Biochemist: What stands out on our target, the gammaproteobacterial endoribonuclease YbeY, is a loop methionine ringed by greasy side chains from the starting nanobody.

The target sequence is: MSIELDIQQAELLSDWSLTNVVQQMLDDLLQQLQAEQTYVCAVCLVDEATSAEMNNQYRHKQGATNILSFPYEAMPGVETNLLGDLIICAEVVLAEASAQNKTLEQHMSHLLVHGVLHLLGYDHVTDEQAEIMEQLEIATLAKAGFPNPYLQIDH

The starting nanobody is: QVQLQQSGGGLVQAGGSLRLSCAASGRFFFLYIFGWFRQAPGKEREFVGGISRLGVQTTYADSVRGRFTISRDDAKATVYLQMNSLKPEDTAVYYCATGDPSVRKGRRESDLIWGQGTQVTVSS

Predicted structure:
């Protein structure tokens, strides 16, 4: 079982690329959770202006955000392996990585796991939901050799 | 809300080709999924094919696979249906449709935004 990522507008975040380690991490997550088929997910990098407009129009929030997820909903009567789309704001991700003392790869890898979990139907509206989702993220990242993303600046 | 304006269609002989267009109004065209449907007289509307956001994946009904191609042009905010090797059985009113990208659960035909339809007639 695997996930195929289609990276769009990669030049907006030229210091980052999908590595084999991150690809295997996402495949392992899919095997753990959904094991039924190969999925396809688009990952589109956007600028702050685009992120802010989408965040306002589709989430009713002001300002750019690091990631927006859009689950794929097939046309009626159509089966598909398309999981959905992740819209990532390059400038926000760069600023967050710097502020949190994370490498770009560490921060992007966490956002990809986070986004894929959202596309799979996980959420963090309640404290219980957030704990479940965060533990999956921590465990998935740890298996790939990435540190716990919820440990803040200085530890 | 996005609105769909269709163009193209008409009368063509069997074995011929037509290209249908579906122009979308509104922002963030790249976030919308699109489908093509058709309805022949006296029959239920049936799915013809679909194209995902960003054009990552296309899907086709078995009856048109290999003959019809869906594409999208994000700069023109337009989806196309290229119909080749047309048969009299392809005669129908063709509709494009899209869904609101903010809908997160279950999509019914009643939830879709529909184009006005265009007639395609394939003579023998």
């Amino acid at each position: 079982m695997s996930i195929e990522l289609d990276i769009q507008q990669a030049e907006l975040l030229s210091d980052w690329s999908l590595t084999n380690v991150v690809q295997q991490m996402l495949d392992d997550l899919l095997q753990q959770l959904q094991a039924e088929q190969t999925y396809v997910c688009a990952v589109c990098l956007v600028d702050e202006a685009t992120s802010a407009e989408m965040n306002n129009q589709y989430r009713h929030k002001q300002g750019a955000t690091n990631i927006l997820s859009f689950p794929y909903e097939a046309m009626p009567g159509v089966e598909t392996n398309l999981l959905g789309d992740l819209i990532i704001c390059a400038e926000v991700v760069l600023a967050e990585a710097s502020a949190q003392n994370k490498t770009l790869e560490q921060h992007m890898s966490h956002l990809l796991v986070h986004g894929v979990l959202h596309l799979l139907g996980y959420d963090h509206v309640t404290d219980e939901q957030a704990e479940i989702m965060e533990q999956l993220e921590i465990a998935t990242l740890a298996k790939a050799g990435f540190p716990n993303p919820y440990l803040q600046i200085d530890h | 809300q996005v609105q769909l304006q269709q163009s193209g269609g008409g009368l063509v002989q069997a074995g011929g080709s037509l290209r249908l267009s579906c122009a979308a109004s509104g922002r963030f065209f790249f976030l919308y999924i699109f489908g093509w449907f058709r309805q022949a007289p006296g029959k239920e509307r049936e799915f013809v094919g679909g194209i995902s956001r960003l054009g990552v994946q296309t899907t086709y009904a078995d009856s048109v696979r290999g003959r019809f191609t869906i594409s999208r042009d994000d700069a023109k905010a337009t989806v196309y249906l290229q119909m080749n090797s047309l048969k009299p059985e392809d005669t129908a009113v063709y509709y494009c449709a899209t869904g609101d990208p903010s809908v997160r659960k279950g999509r019914r035909e009643s939830d879709l935004i529909w184009g006005q339809g265009t007639q395609v007639t394939v003579s023998s």

Structural biologist: That is the target's M75, numbering each chain sequentially rather than by an antibody scheme. Every structure and binding outcome here is computed, and nothing is measured.

Biochemist: Take R108I+L112V in CDR3. R108 grazes target P76, and L112 rests on target M75 and P76. Is the predicted effect on affinity positive, negative or null?

Structural biologist: Negative, with no reliable pose to inspect. Valine may be too short to cover that pair, but either mutation could be responsible.

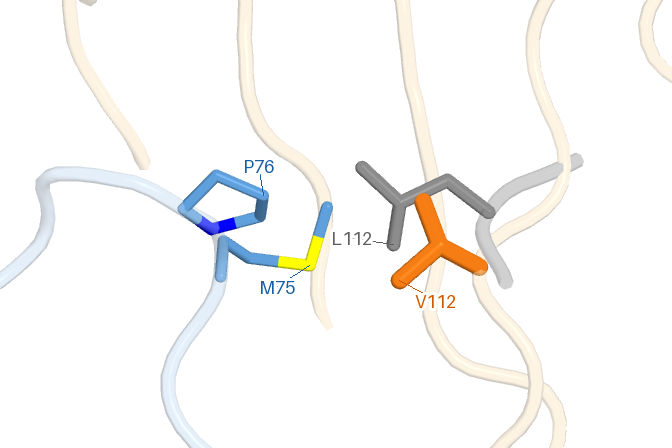
L112V beside target M75 and P76, with the old side chain gray, the new one orange and target residues blue. These views use one predicted model apiece and draw its polar contacts as dashes; only those that persist from model to model count as bonds in the text.

Biochemist: In L31A+L54S, CDR1's L31 contacts target M54, Y58, F70 and I87, while CDR2's L54 brushes target Q8, A42 and C44. Is predicted binding worse?

Structural biologist: Yes, far worse, and the placement is uncertain. Shrinking both leucines probably removes too much hydrophobic contact.

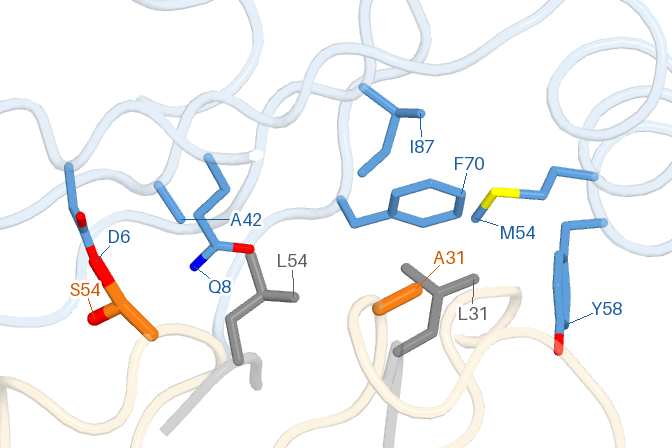
L31A+L54S near target Q8, A42, M54, Y58 and F70.

Biochemist: R27K+F28N changes CDR1, where R27 salt-bridges target E53 and F28 lies along the target helix at E53, M54 and Q57. True or false: it is predicted to bind less tightly.

Structural biologist: True, and no pose is convincing. Lysine keeps the charge, so I suspect the lost ring, though the two aren't separated.

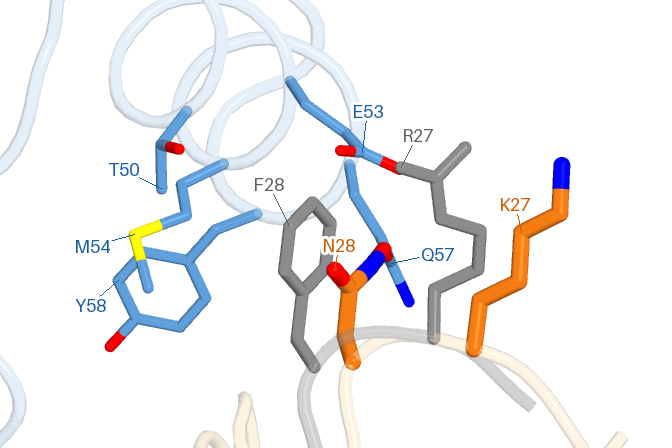
R27K+F28N beside target E53, M54 and Q57.

Biochemist: What is expected of R104P+R107L in CDR3? R104 sits near target R59, and R107 leans on target E73 and hydrogen-bonds its backbone.

Structural biologist: Probably improved binding, so this becomes the working design. Both new residues only skim the target loop, while binder L54 gains a backbone hydrogen bond to target Q8. Removing the repulsion between arginines may outweigh the few lost contacts, and proline may stiffen CDR3.

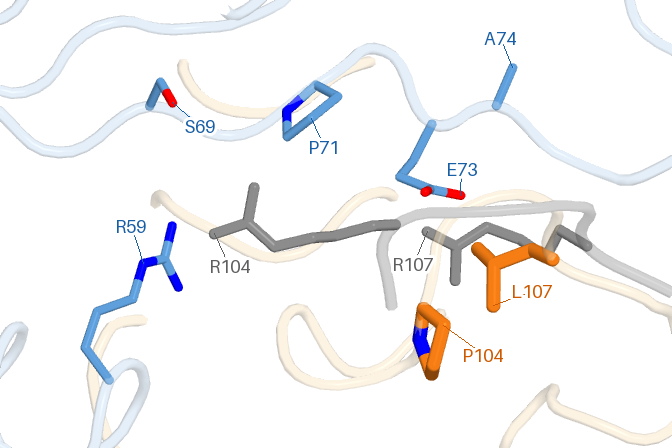
R104P+R107L near target R59, E73 and A74.

Biochemist: In Q57I+P101H, the binder's Q57 hydrogen-bonds target T80 and N81, and P101 sits against target Y58. Which way does predicted affinity move?

Structural biologist: Sharply down, with no dependable pose. Isoleucine's side chain cannot make those bonds, and histidine may fit poorly against the tyrosine.

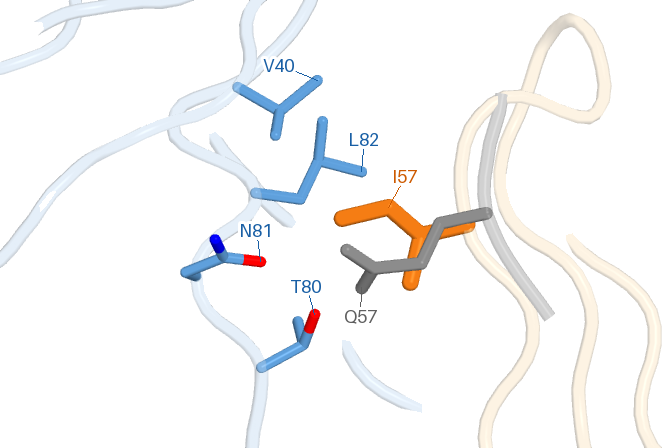
Q57I beside target T80, N81 and L82.

Biochemist: Is V56L+P101L a worse binder in the model? CDR2's V56 touches target D6, and P101 again starts against target Y58.

Structural biologist: Yes, much worse, and it finds no settled position. Both variants replacing P101 fare badly, hinting that its compact ring matters, though each carries another mutation.

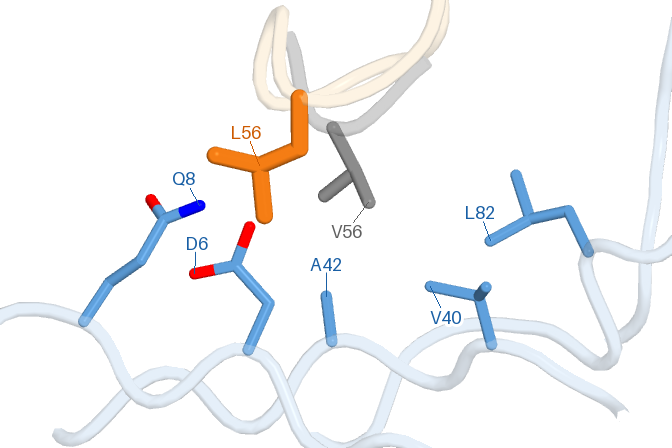
V56L, laid onto the earlier design's pose, near target D6, V40 and L82.

Biochemist: Consider I33L+G99A+V103L. I33 contacts target E73, A74 and M75, while G99 grazes that methionine and V103 that glutamate. True or false: predicted binding weakens.

Structural biologist: False; it tightens, and all three carry forward. L33 meets target Y72, A74 and M75, A99 has no steady contact, and L103 stays peripheral. Binder K105 regains a backbone hydrogen bond to target E73. A subtly better loop fit is plausible, but the contacts single out no mutation.

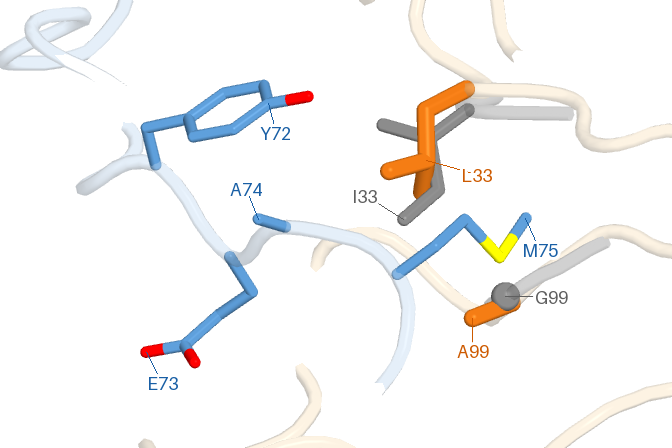
I33L+G99A near target Y72, E73, A74 and M75.

Biochemist: K105 and G106 both make backbone hydrogen bonds to target E73. What do you expect from K105G+G106Q?

Structural biologist: Probably stronger binding, making this the working design. G105 pairs backbone to backbone with target Y72 and A74, and Q106 hydrogen-bonds the backbone of target M75 and V78. Binder R53 also gains a salt bridge to target E73. Glycine may let CDR3 nestle closer, where glutamine can reach the loop's exposed peptide groups.

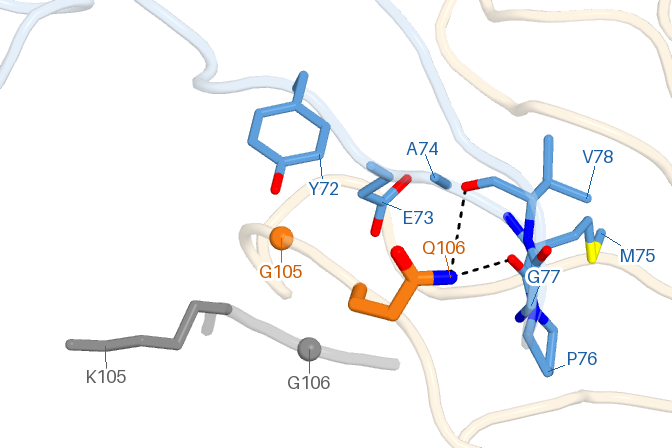
K105G+G106Q along target Y72, A74, M75 and V78.

Biochemist: In F34L+L107E, F34 just reaches target M75, while L107 covers target E73 and A74 and bonds to the latter's backbone. Is the predicted effect positive, negative or null?

Structural biologist: Strongly negative. L34 remains marginal, and E107 gives up those contacts, merely brushing target P76. A carboxylate is probably unwelcome beside the target's E73.

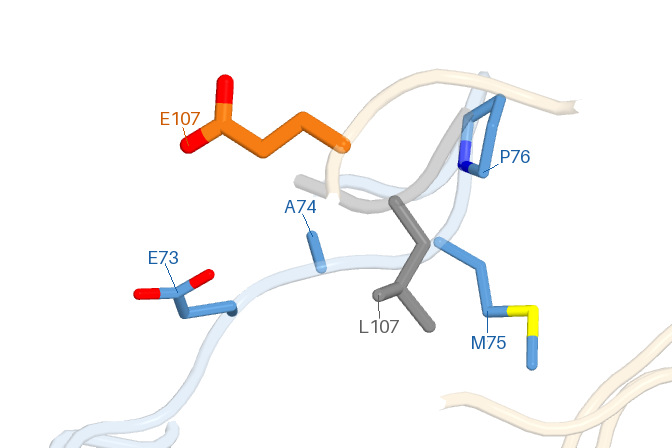
L107E near target E73, A74 and P76.

Biochemist: Is Q57E+L103R predicted to be worse? Binder Q57 bonds to target T80 and N81 and rests on L82, while L103 skims target Y72 and E73.

Structural biologist: Yes, worse. E57 keeps target T80 and L82 but loses N81, perhaps because glutamate cannot donate a hydrogen bond as the amide can. R103 stays at the fringe.

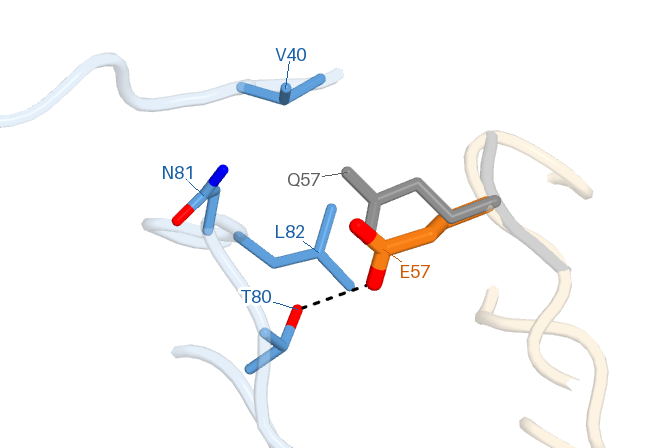
Q57E beside target T80, N81 and L82.

Biochemist: With S102I+G105L, S102 is in faint contact with target Y58 and E73, and G105 has its backbone bonds to target Y72 and A74. True or false: modelled binding is weaker.

Structural biologist: True, much weaker. I102 gains contact with target Y58, and L105 with target P71 and Y72, but the backbone bond to Y72 goes, as does binder P104's contact with P71. Extra bulk seems to disturb the close pairing.

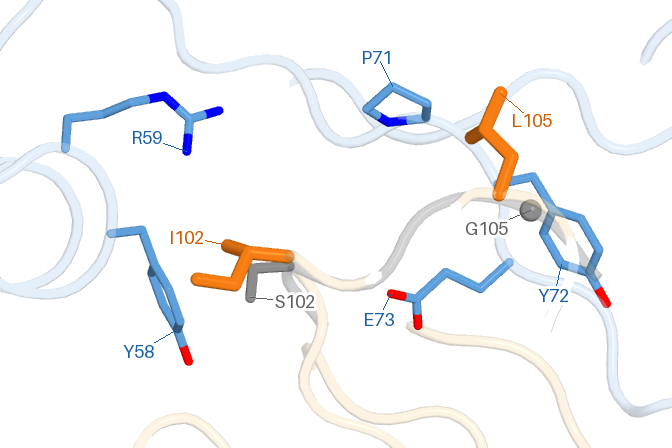
S102I+G105L near target Y58, P71 and Y72.

Biochemist: What is the expectation for F28L+L31A+L112I? F28 spans target E53, M54, Q57 and Y58, L31 meets target M54, Y58 and F70, and L112 covers target M75 and P76.

Structural biologist: Probably greatly diminished binding. L28 keeps the same partners, but A31 hardly reaches target M54, and I112 lets go of target M75. Both hydrophobic patches appear underfilled, consistent with the earlier variants at positions 31 and 112.

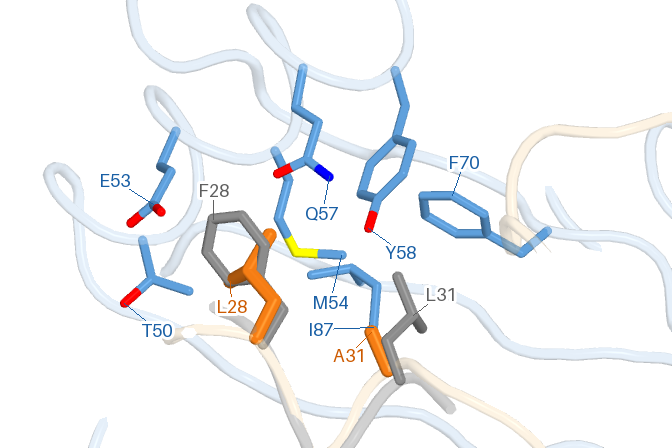
F28L+L31A near target M54, Q57, Y58 and F70.

Biochemist: In F30I+L103F+L112Y, F30 touches target M54, L103 skims target Y72 and E73, and L112 lies on target M75 and P76. How does predicted affinity respond?

Structural biologist: It falls steeply. Y112 retains both partners, but I30 and F103 have no steady contact, and binder R53 loses its salt bridge to target E73. Uncovering the target's M54 may contribute.

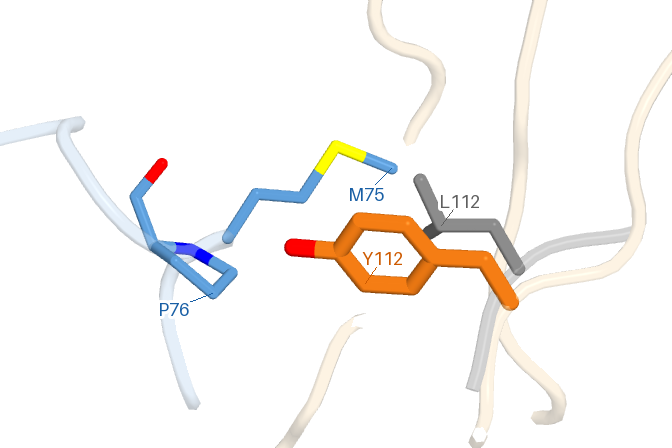
L112Y beside target M75 and P76.

Biochemist: Does Y32D+F34Y+L107F bind worse in the prediction? Y32 now only grazes target Y58, F34 grazes target M75, and L107 holds target E73 and A74.

Structural biologist: Yes, far worse. D32 loses touch, Y34 stays marginal, and F107 keeps target E73 but loses A74, backbone bond included. A rigid ring may sit less well there than leucine, though it isn't tested alone.

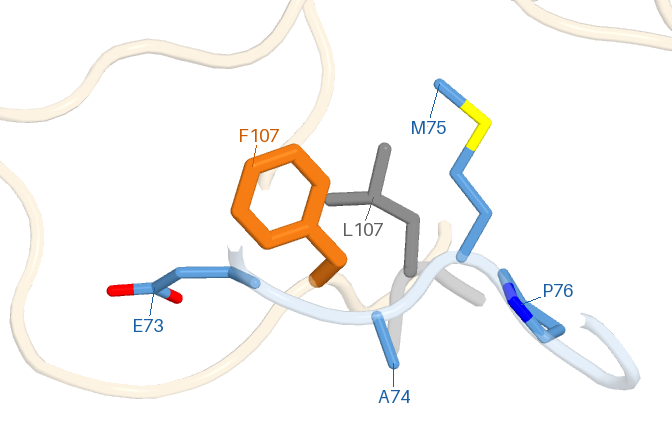
L107F near target E73 and A74.

Biochemist: Now R53I+P101H. CDR2's R53 salt-bridges target E73 and D85 and bonds to the backbone of target F70 and P71, while P101 touches target Y58. True or false: predicted binding drops.

Structural biologist: True, heavily, with no trustworthy pose. Isoleucine cannot reproduce arginine's polar network, but P101H was already in a poor variant, so the blame is unresolved.

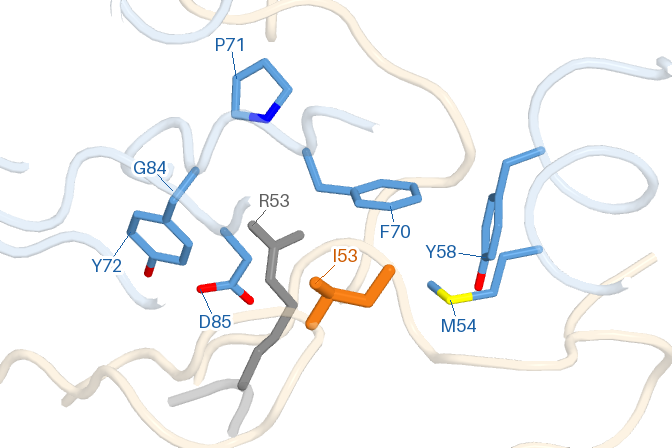
R53I near target F70, P71 and D85.

Biochemist: What is expected of F28W+S52G+L107Y? F28 lies along the target helix, S52 brushes target L82, and L107 holds target E73 and A74.

Structural biologist: Probably far weaker binding. The model cannot place it with confidence, so crowding by the larger rings, or a looser CDR2, is only a guess.

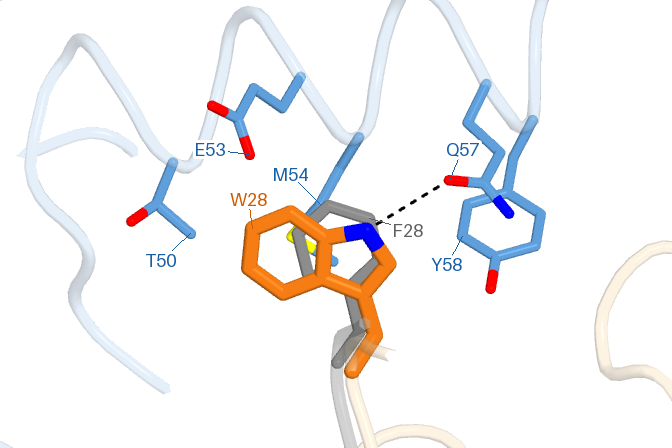
F28W beside target E53, M54, Q57 and Y58.

Biochemist: In F28H+L33E+L54F, F28 lies on that helix, L33 contacts target E73, A74 and M75, and L54 sits on target Q8, A42, C44 and D85, with a backbone bond to Q8. Is the predicted effect positive, negative or null?

Structural biologist: Strongly negative, despite new hydrogen bonds from H28 to target E53 and Q57 and from E33 to target Y72. F54 reaches target I87 but loses the Q8 bond, and binder R53 loses its E73 salt bridge. The new bonds may not repay putting polar groups in hydrophobic spots.

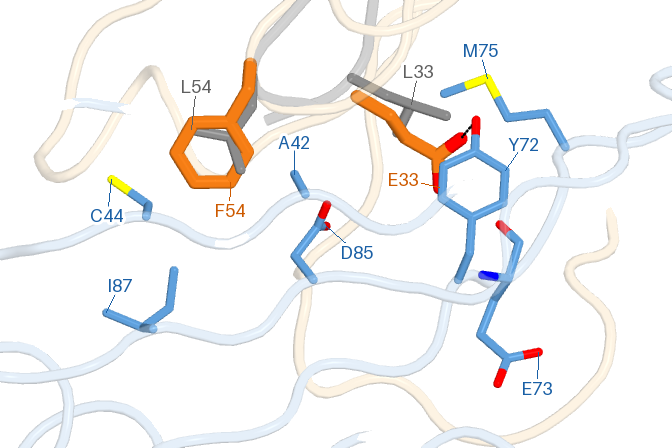
L33E+L54F near target A42, Y72, M75 and I87.

Biochemist: Which design comes out best overall?

Structural biologist: The one carrying I33L+G99A+V103L+R104P+K105G+G106Q+R107L. It is predicted to bind far better than the start, with a confidently modelled interface.

Its sequence is: QVQLQQSGGGLVQAGGSLRLSCAASGRFFFLYLFGWFRQAPGKEREFVGGISRLGVQTTYADSVRGRFTISRDDAKATVYLQMNSLKPEDTAVYYCATADPSLPGQLRESDLIWGQGTQVTVSS

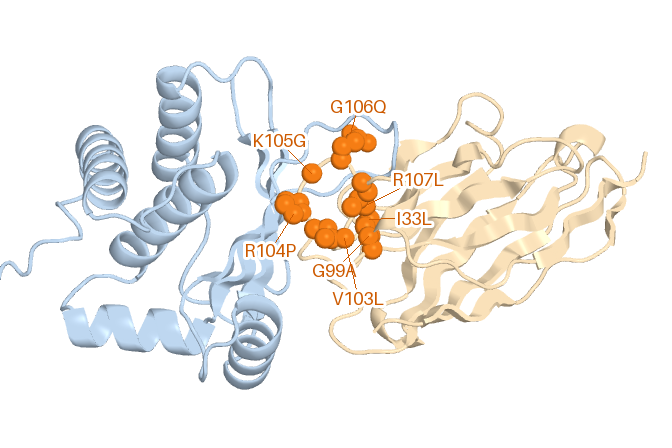
The final complex, with the target pale blue, the binder pale orange and side chains that differ from the start as orange spheres.

Biochemist: So what does this target want from a binder?

Structural biologist: With the caveat that mutations always came in groups, the predictions favor two hydrophobic patches. Binder F28, F30, L31 and P101 cover the target's M54 and Y58 region, while binder L33, F37, F47 and L112 surround target M75.

They also favor precise polar contacts. Binder R27 pairs with target E53, binder R53 with target E73 and D85, and the amide of binder Q57 with target T80 and N81. Binder L54 lies on the target's strands. In CDR3, proline at 104, glycine at 105, glutamine at 106 and leucine at 107 follow the target loop, largely by hydrogen bonding to its backbone.

They disfavor trimming the hydrophobic side chains, replacing P101, adding bulk at 105 or rings at 107, and placing like charges near the target's R59 or E73.